# Tuning a nanobody against the N-terminal domain of a glutathione S-transferase

A proline sits at the start of a helix in the target, the N-terminal domain of a glutathione S-transferase from Gammaproteobacteria. Flanked by a cysteine and a phenylalanine, its ring offers a compact nonpolar surface to the binder, a 118-residue nanobody. All structures and shifts in binding described here came from computation, not experiment.

Target sequence: MADLNALSLYHKEHCPFCHKVRAVMTELKLDIPLVDMNANAEEWQRLQSEGGKGMVPCLRIDQGGETQWMYESDDIIEYLRDNFA

Starting nanobody: QVQLVESGGGLVQAGGSLRLSCAASGSTSRIELMGWYRQAPGKQRDFLAVILYGGSTYYADSVKGRFTISRDNAKNTAYLQMNSLKVEDTAVYYCAAGIVYYYDFDYWGQGTQVTVSS

Folding the sequences together gives this model.
């Protein structure tokens, strides 16, 4: 079961595709925490090592003791619409 | 290092049109992303549009339908056609470019002023 409290969005302010995801979050009125890669070097490193790619946007999903790292803005948007629309 | 030079800004009456150009020079690699932003005094720099090397585009809702981004890959030049301009479009317009396919921009131009008068 999808849990909003399990989500955070790894992003950069001026990334166009991060902008695309944030726009959908606003449309759906989802209060998902934003993790700014320019402001948080430790989390930027975690994204690279644990997620496997140093790319944004990436949705982090912590559920059932496991962490999933979902890349690609259109996949993230589909996930949000499927689970919280 | 990549240098970006914007041109085409100026004074225009509300309802009018302008076409901005952004010429990239100094790149030895393919420029994957080219985009446009703007910043009005006292405001944050706002995203307007991005175009990928292959021609795919994405627009901010605030300018969708009025602004069109395009690019000429042979010239490493991006364009922003701005139609139906409003006084609130008054800002400094910045070009941006990304060399490697990251979802962020590495290079920024110095900006060109667009002033829309009533």
């Amino acid at each position: 079961m999808a849990d909003l409290n399990a989500l955070s969005l790894y992003h950069k302010e001026h990334c166009p595709f991060c902008h695309k995801v944030r726009a959908v979050m606003t449309e759906l009125k989802l209060d998902i925490p934003l993790v700014d890669m320019n402001a948080n070097a430790e989390e930027w490193q975690r994204l690279q090592s644990e997620g496997g790619k140093g790319m944004v946007p990436c949705l982090r999903i912590d559920q059932g003791g496991e962490t999933q790292w979902m890349y690609e803005s259109d996949d993230i948007i589909e996930y949000l619409r499927d689970n919280f629309a | 290092q990549v240098q970006l030079v914007e041109s085409g800004g100026g004074l225009v009456q509300a309802g009018g049109s302008l076409r901005l150009s952004c010429a990239a020079s100094g790149s030895t690699s393919r420029i994957e992303l080219m985009g446009w932003y703007r910043q009005a005094p006292g405001k944050q720099r706002d995203f307007l549009a991005v175009i990928l090397y292959g021609g795919s585009t994405y627009y901010a809702d605030s300018v969708k339908g009025r602004f069109t981004i395009s690019r000429d890959n042979a010239k490493n030049t991006a364009y922003l056609q701005m139609n139906s301009l409003k006084v609130e479009d008054t800002a400094v317009y910045y070009c941006a470019a990304g060399i490697v396919y990251y979802y962020d921009f590495d290079y920024w131009g110095q900006g060109t002023q667009v002033t829309v008068s009533s």

Residues are numbered sequentially along each chain, not by an antibody scheme.

That proline, P16, was initially covered by the nanobody's framework F47, CDR2 V50 and CDR3 F105. Along the same helix, binder L52 met target F17, while binder Y58 lay against H19 and K20 and hydrogen-bonded to H19. Framework Y37 held the target's H14. In CDR3, Y103 touched F17 and M55, and D104 formed a salt bridge with K12.

## Trial 1: V100G and F105L

With V100G and F105L in CDR3, predicted affinity was higher than at the start. Position 100 had no steady target contact before or after, and leucine covered the target's P16 as phenylalanine had. An aromatic ring thus seemed unnecessary at 105, but the contacts did not explain the gain. This design became the current lead.

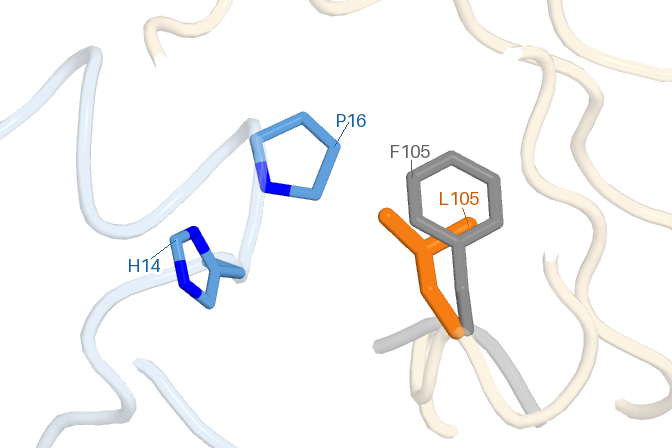
F105L near target H14 and P16, with the old side chain in gray, the new one in orange and target residues in blue. Each close-up shows one of several predicted models, with close polar atoms joined by dashes; the text counts only contacts that most of the models share.

## Trial 2: V50L and Y58Q

Combining V50L and Y58Q in CDR2 made predicted binding far weaker. V50 had rested on target P16, and Y58 had spanned P16, H19 and K20, but the variant could not be placed reliably. Crowding by leucine or loss of the tyrosine ring could have been responsible. Neither change was kept.

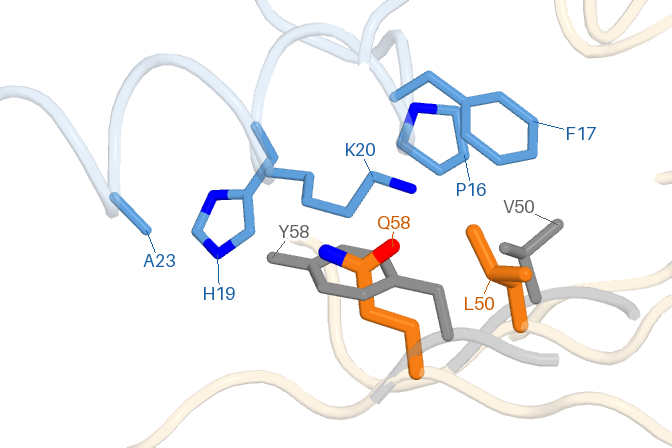
Y58Q and V50L beside target P16, F17, H19 and K20.

## Trial 3: G100D and L105P

G100D and L105P gave much higher predicted affinity. D100 made no steady contact, while P105 lay against target H14 instead of P16, which the binder's CDR1 residue L33 now touched.

The rest of CDR3 rearranged. Y101 took over target F17 from Y103, which now met W44 and hydrogen-bonded to the backbone of G54. Y102 formed a backbone-to-backbone hydrogen bond with target V56. D104 gave up its K12 salt bridge but was hydrogen-bonded to N38 and the backbone of H14 and C15. Proline restricts a backbone and may have favored this loop shape, although the two changes were not separated. Both entered the current lead.

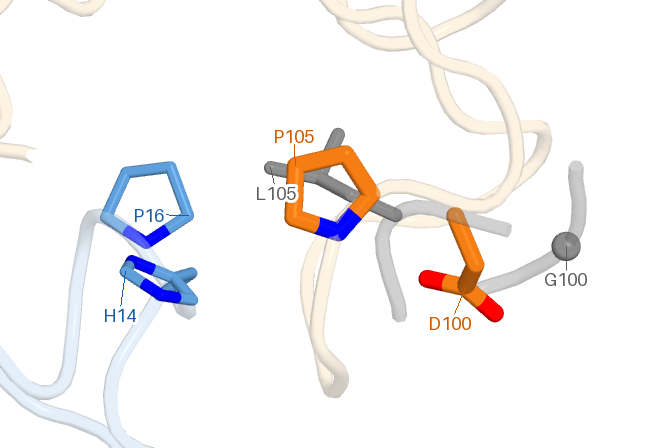
L105P and G100D, shown with target H14 and P16.

## Trial 4: Y101F and Y102F

Predicted binding was weaker with Y101F and Y102F, which removed two CDR3 hydroxyls. F101 left the target's F17 and only grazed M55. F102 stayed on M55 but lost the backbone bond to V56. Since that bond needs no hydroxyl, the loop had probably shifted. The current lead stood.

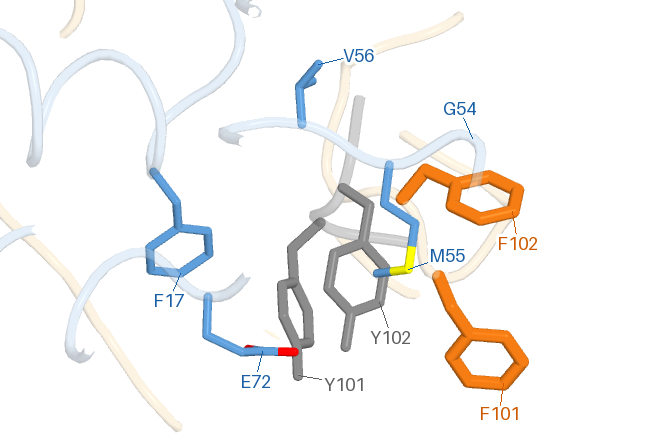
Y102F and Y101F near target F17, M55 and V56.

## Trial 5: Y102I and D104H

The pair Y102I and D104H lowered predicted affinity. Isoleucine barely reached target M55 and lost the V56 bond. Histidine touched K12 and C15 without any of aspartate's hydrogen bonds. Binder Y103 also left W44 and G54 and displaced Y101 on F17, suggesting a partial return to the earlier loop arrangement. Both changes were dropped.

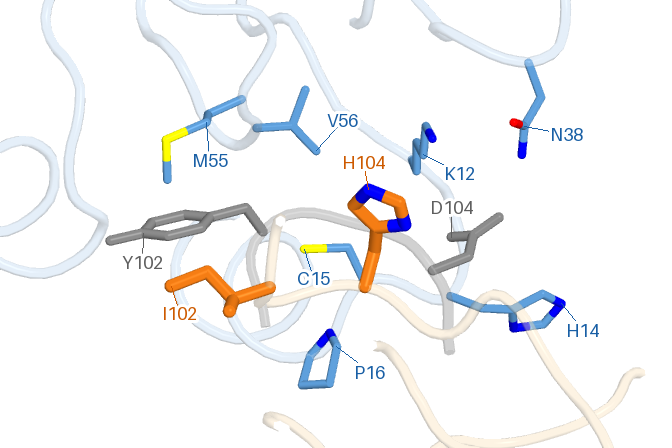
D104H and Y102I with target K12, H14, C15, N38, M55 and V56.

## Trial 6: Y58Q and Y103R

When Y58Q was paired with Y103R, predicted binding was much weaker. No dependable pose emerged. One tyrosine had lain along target H19 and K20 and the other against W44, so the pair removed aromatic packing from separate parts of the interface. Their individual costs were unclear, and the current lead was retained.

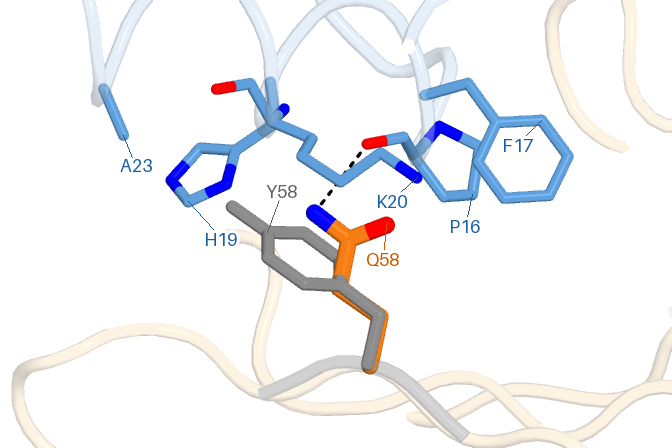
Y58Q beside target H19, K20 and A23.

## Trial 7: D104S

On its own, D104S lowered predicted affinity. Serine only brushed target K12 and C15, losing the hydrogen bonds to H14, C15 and N38. Binder Y102 lost its V56 bond, and Y103 moved from W44 to F17. A carboxylate can accept several hydrogen bonds at once, which a short hydroxyl side chain apparently could not match. Aspartate stayed.

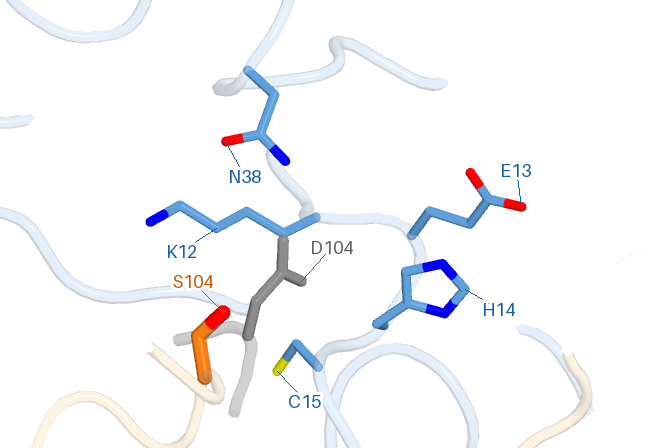
D104S at target K12, H14, C15 and N38.

## Trial 8: Y101L and D104R

Y101L with D104R left predicted binding far weaker. Neither new side chain held a steady contact, and the binder's Y58, Y102 and Y103 lost contacts with H19, V56 and W44, respectively. Arginine is a poor hydrogen-bond acceptor and might have been repelled by target K12, while leucine may have fallen short of F17. The pair was discarded.

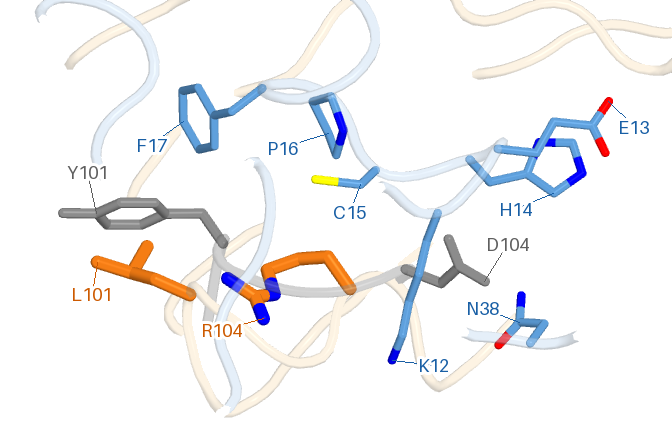
D104R and Y101L with target K12, H14, F17 and N38.

## Trial 9: D104I and P105H

Predicted affinity was far lower after D104I and P105H. The complex was too uncertain to read new contacts. Isoleucine's side chain cannot form aspartate's hydrogen bonds, and histidine lacks the rigidity of the proline that had met target H14. Either could have mattered, and neither was carried forward.

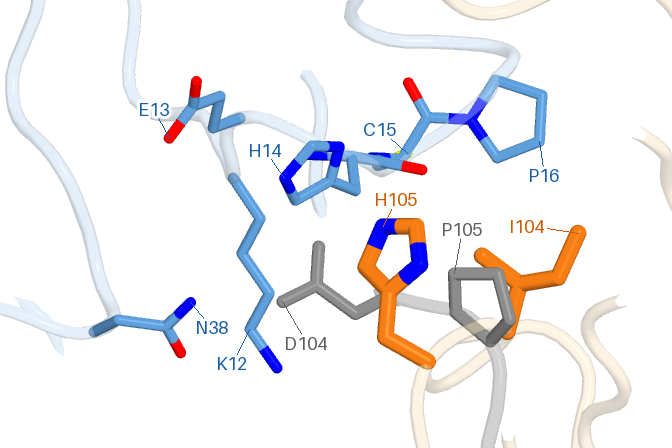
D104I and P105H near target K12, H14, C15 and N38.

## Trial 10: Y101S

The single change Y101S weakened predicted binding. Serine lost target F17, and binder Y103 moved there from W44, while Y102 let go of M55 and V56. D104 regained its K12 salt bridge, but this did not compensate. Filling the space beside F17 from position 101 seemed to keep the neighboring tyrosines in place. Serine was not adopted.

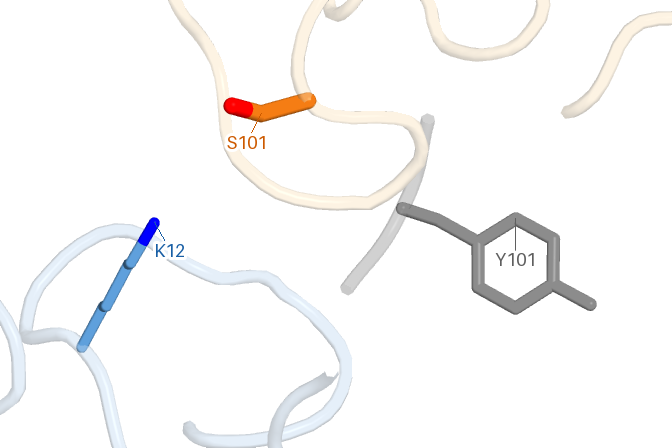
Y101S with target K12, the old binder laid onto the new pose.

## Trial 11: Y101R

Y101R raised predicted affinity. Arginine lay against target F17 as tyrosine had, and its long chain and flat, charged tip are well suited to an aromatic face. Binder Y102 also gained packing and a hydrogen bond with target E72, so part of the benefit may have been indirect. This variant became the current lead.

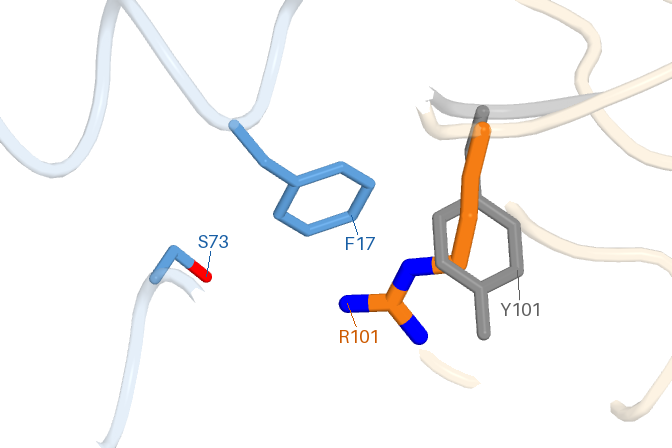
Y101R beside target F17 and S73.

## Trial 12: V50T and Y103R

With V50T and Y103R, predicted binding was much weaker. Threonine still covered target P16. Arginine, however, lost W44 and the G54 hydrogen bond, making only glancing contacts around K12, C15, P16 and G54. Binder Y102 lost its bonds to V56 and E72, and Y58 its bond to the K20 backbone. The current lead was unchanged.

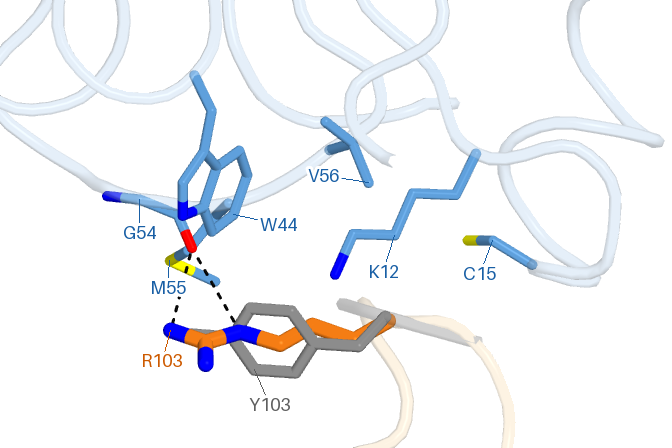
Y103R among target K12, C15, W44 and G54.

## Trial 13: V50T

V50T alone left predicted affinity about the same. Threonine, close to valine in size and branching, kept target P16 and also touched F17. This pointed to Y103R as the main cause of the preceding loss. With no clear gain, valine remained.

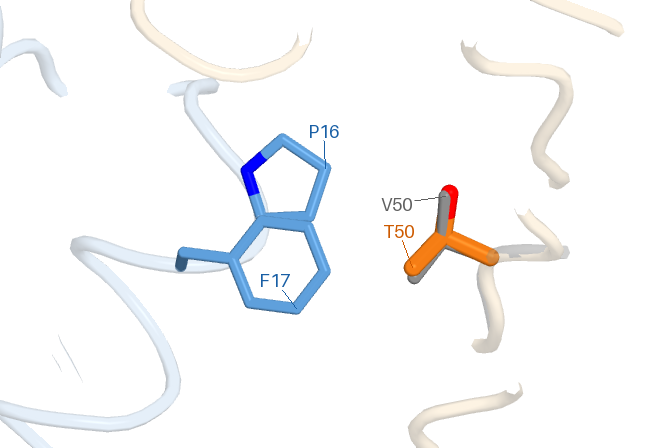
V50T against target P16 and F17.

## Trial 14: Y58D and Y103W

Y58D and Y103W together gave far lower predicted affinity. D58 formed a salt bridge with target K20 but gave up P16 and H19. W103 touched W44 and K12 without the G54 bond, and Y102 lost its hold on V56 and E72. Binder D61 also came close to the like-charged target E27. One new ion pair apparently could not offset all this, and both tyrosines stayed.

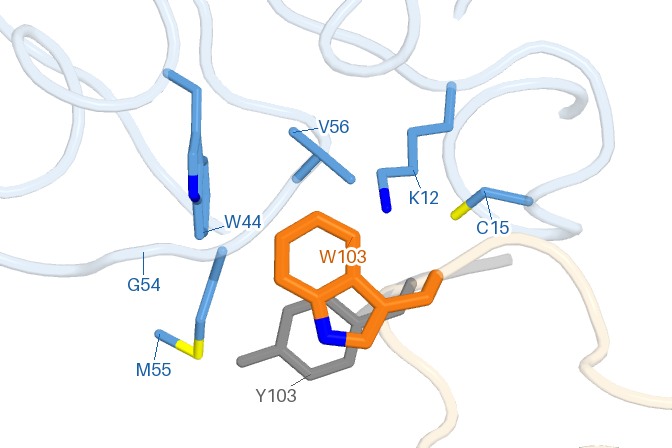
Y103W near target K12, W44 and G54.

## Trial 15: V50M and L52Y

Predicted binding was far weaker with V50M and L52Y. No trustworthy pose was found. The original CDR2 residues had fitted against target P16 and F17, so larger side chains may have crowded the helix, though neither was tested alone. The pair was set aside.

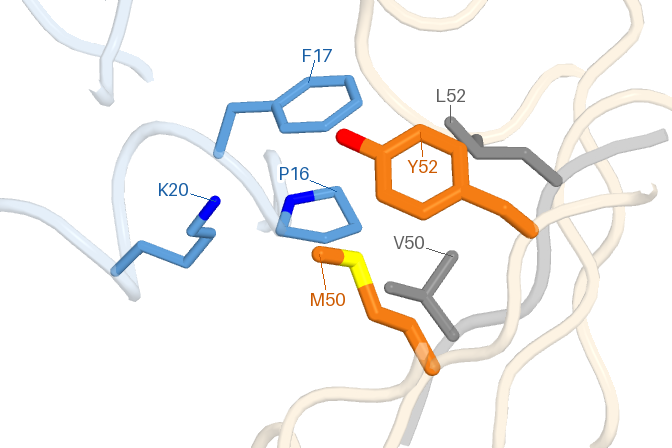
V50M and L52Y beside target P16, F17 and K20.

## Trial 16: D104S

D104S, now in a design carrying R101, made predicted affinity much lower. Serine again skimmed target K12 and C15 and lost aspartate's hydrogen bonds, while binder Y103 picked up M55. The contacts did not show why the cost was greater this time. D104 was retained.

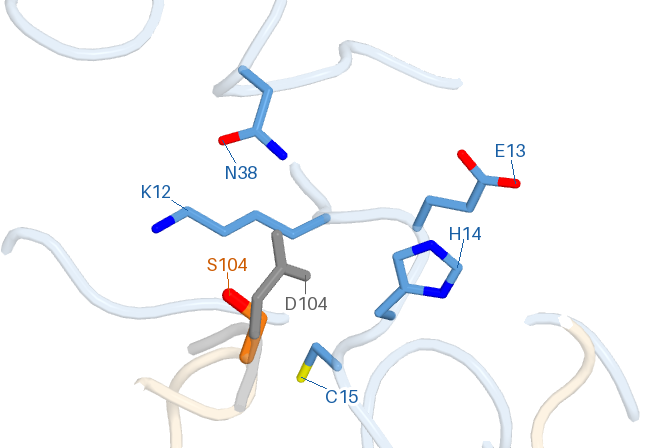
D104S with target K12, H14, C15 and N38.

## Trial 17: L33M and Y58R

The changes L33M and Y58R weakened predicted binding greatly. Both original residues had touched target P16, and the variant had no reliable placement. Arginine would bring positive charge near target K20, a plausible penalty, but methionine's share was unknown. Neither was kept.

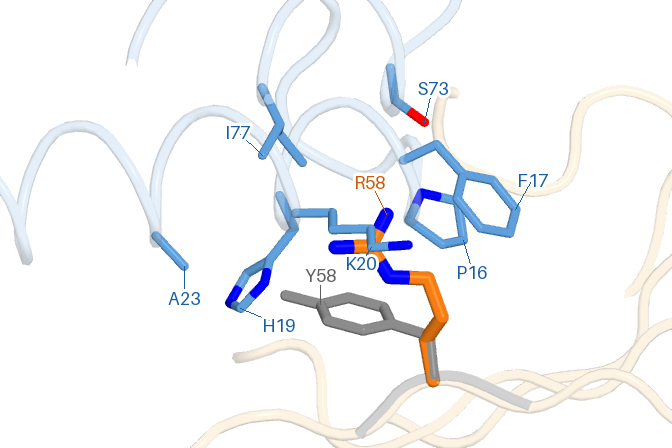
Y58R near target P16, H19 and K20, the variant laid onto the earlier design's pose.

## Trial 18: Y58W

With Y58W alone, predicted affinity was far lower. Tryptophan kept target K20 but lost P16, H19 and both of tyrosine's hydrogen bonds. Aromatic character was evidently not enough, and tyrosine's size and hydroxyl probably both contributed. The current lead held.

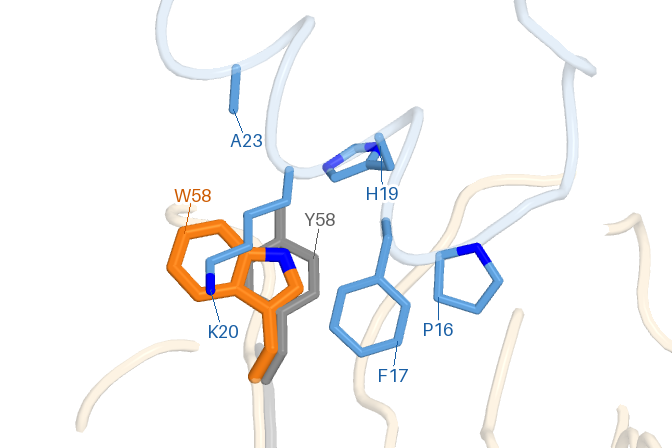
Y58W beside target P16, H19 and K20.

## The final design

The best design came from trial 11 and differed from the start by V100D, Y101R and F105P. Its predicted binding was much stronger than the starting nanobody's, and its interface was modelled with confidence.

Final nanobody: QVQLVESGGGLVQAGGSLRLSCAASGSTSRIELMGWYRQAPGKQRDFLAVILYGGSTYYADSVKGRFTISRDNAKNTAYLQMNSLKVEDTAVYYCAAGIDRYYDPDYWGQGTQVTVSS

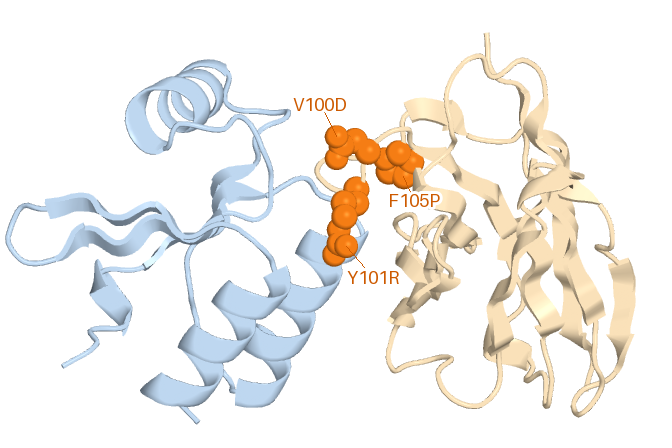
The final complex, with the target in pale blue, the binder in pale orange and side chains that differ from the start as orange spheres.

## What this target wants

Around the target's P16 and F17, the predictions favored nonpolar cover from binder L33, F47, V50 and L52. Threonine was tolerated at 50, whereas pairs that enlarged this position fared badly. Along H19 and K20 they favored tyrosine at 58, which both packed and hydrogen-bonded.

In CDR3, they favored arginine at 101 against F17, tyrosine at 102 for M55, V56 and E72, and tyrosine at 103 for W44 and G54. Aspartate at 104 suited N38 and the backbone of H14 and C15. P105, introduced together with D100, joined framework Y37 and W108 around H14.

The predictions argued against replacing Y58, Y103 or D104, shortening 101 to serine, or trading several fitted contacts for a single salt bridge.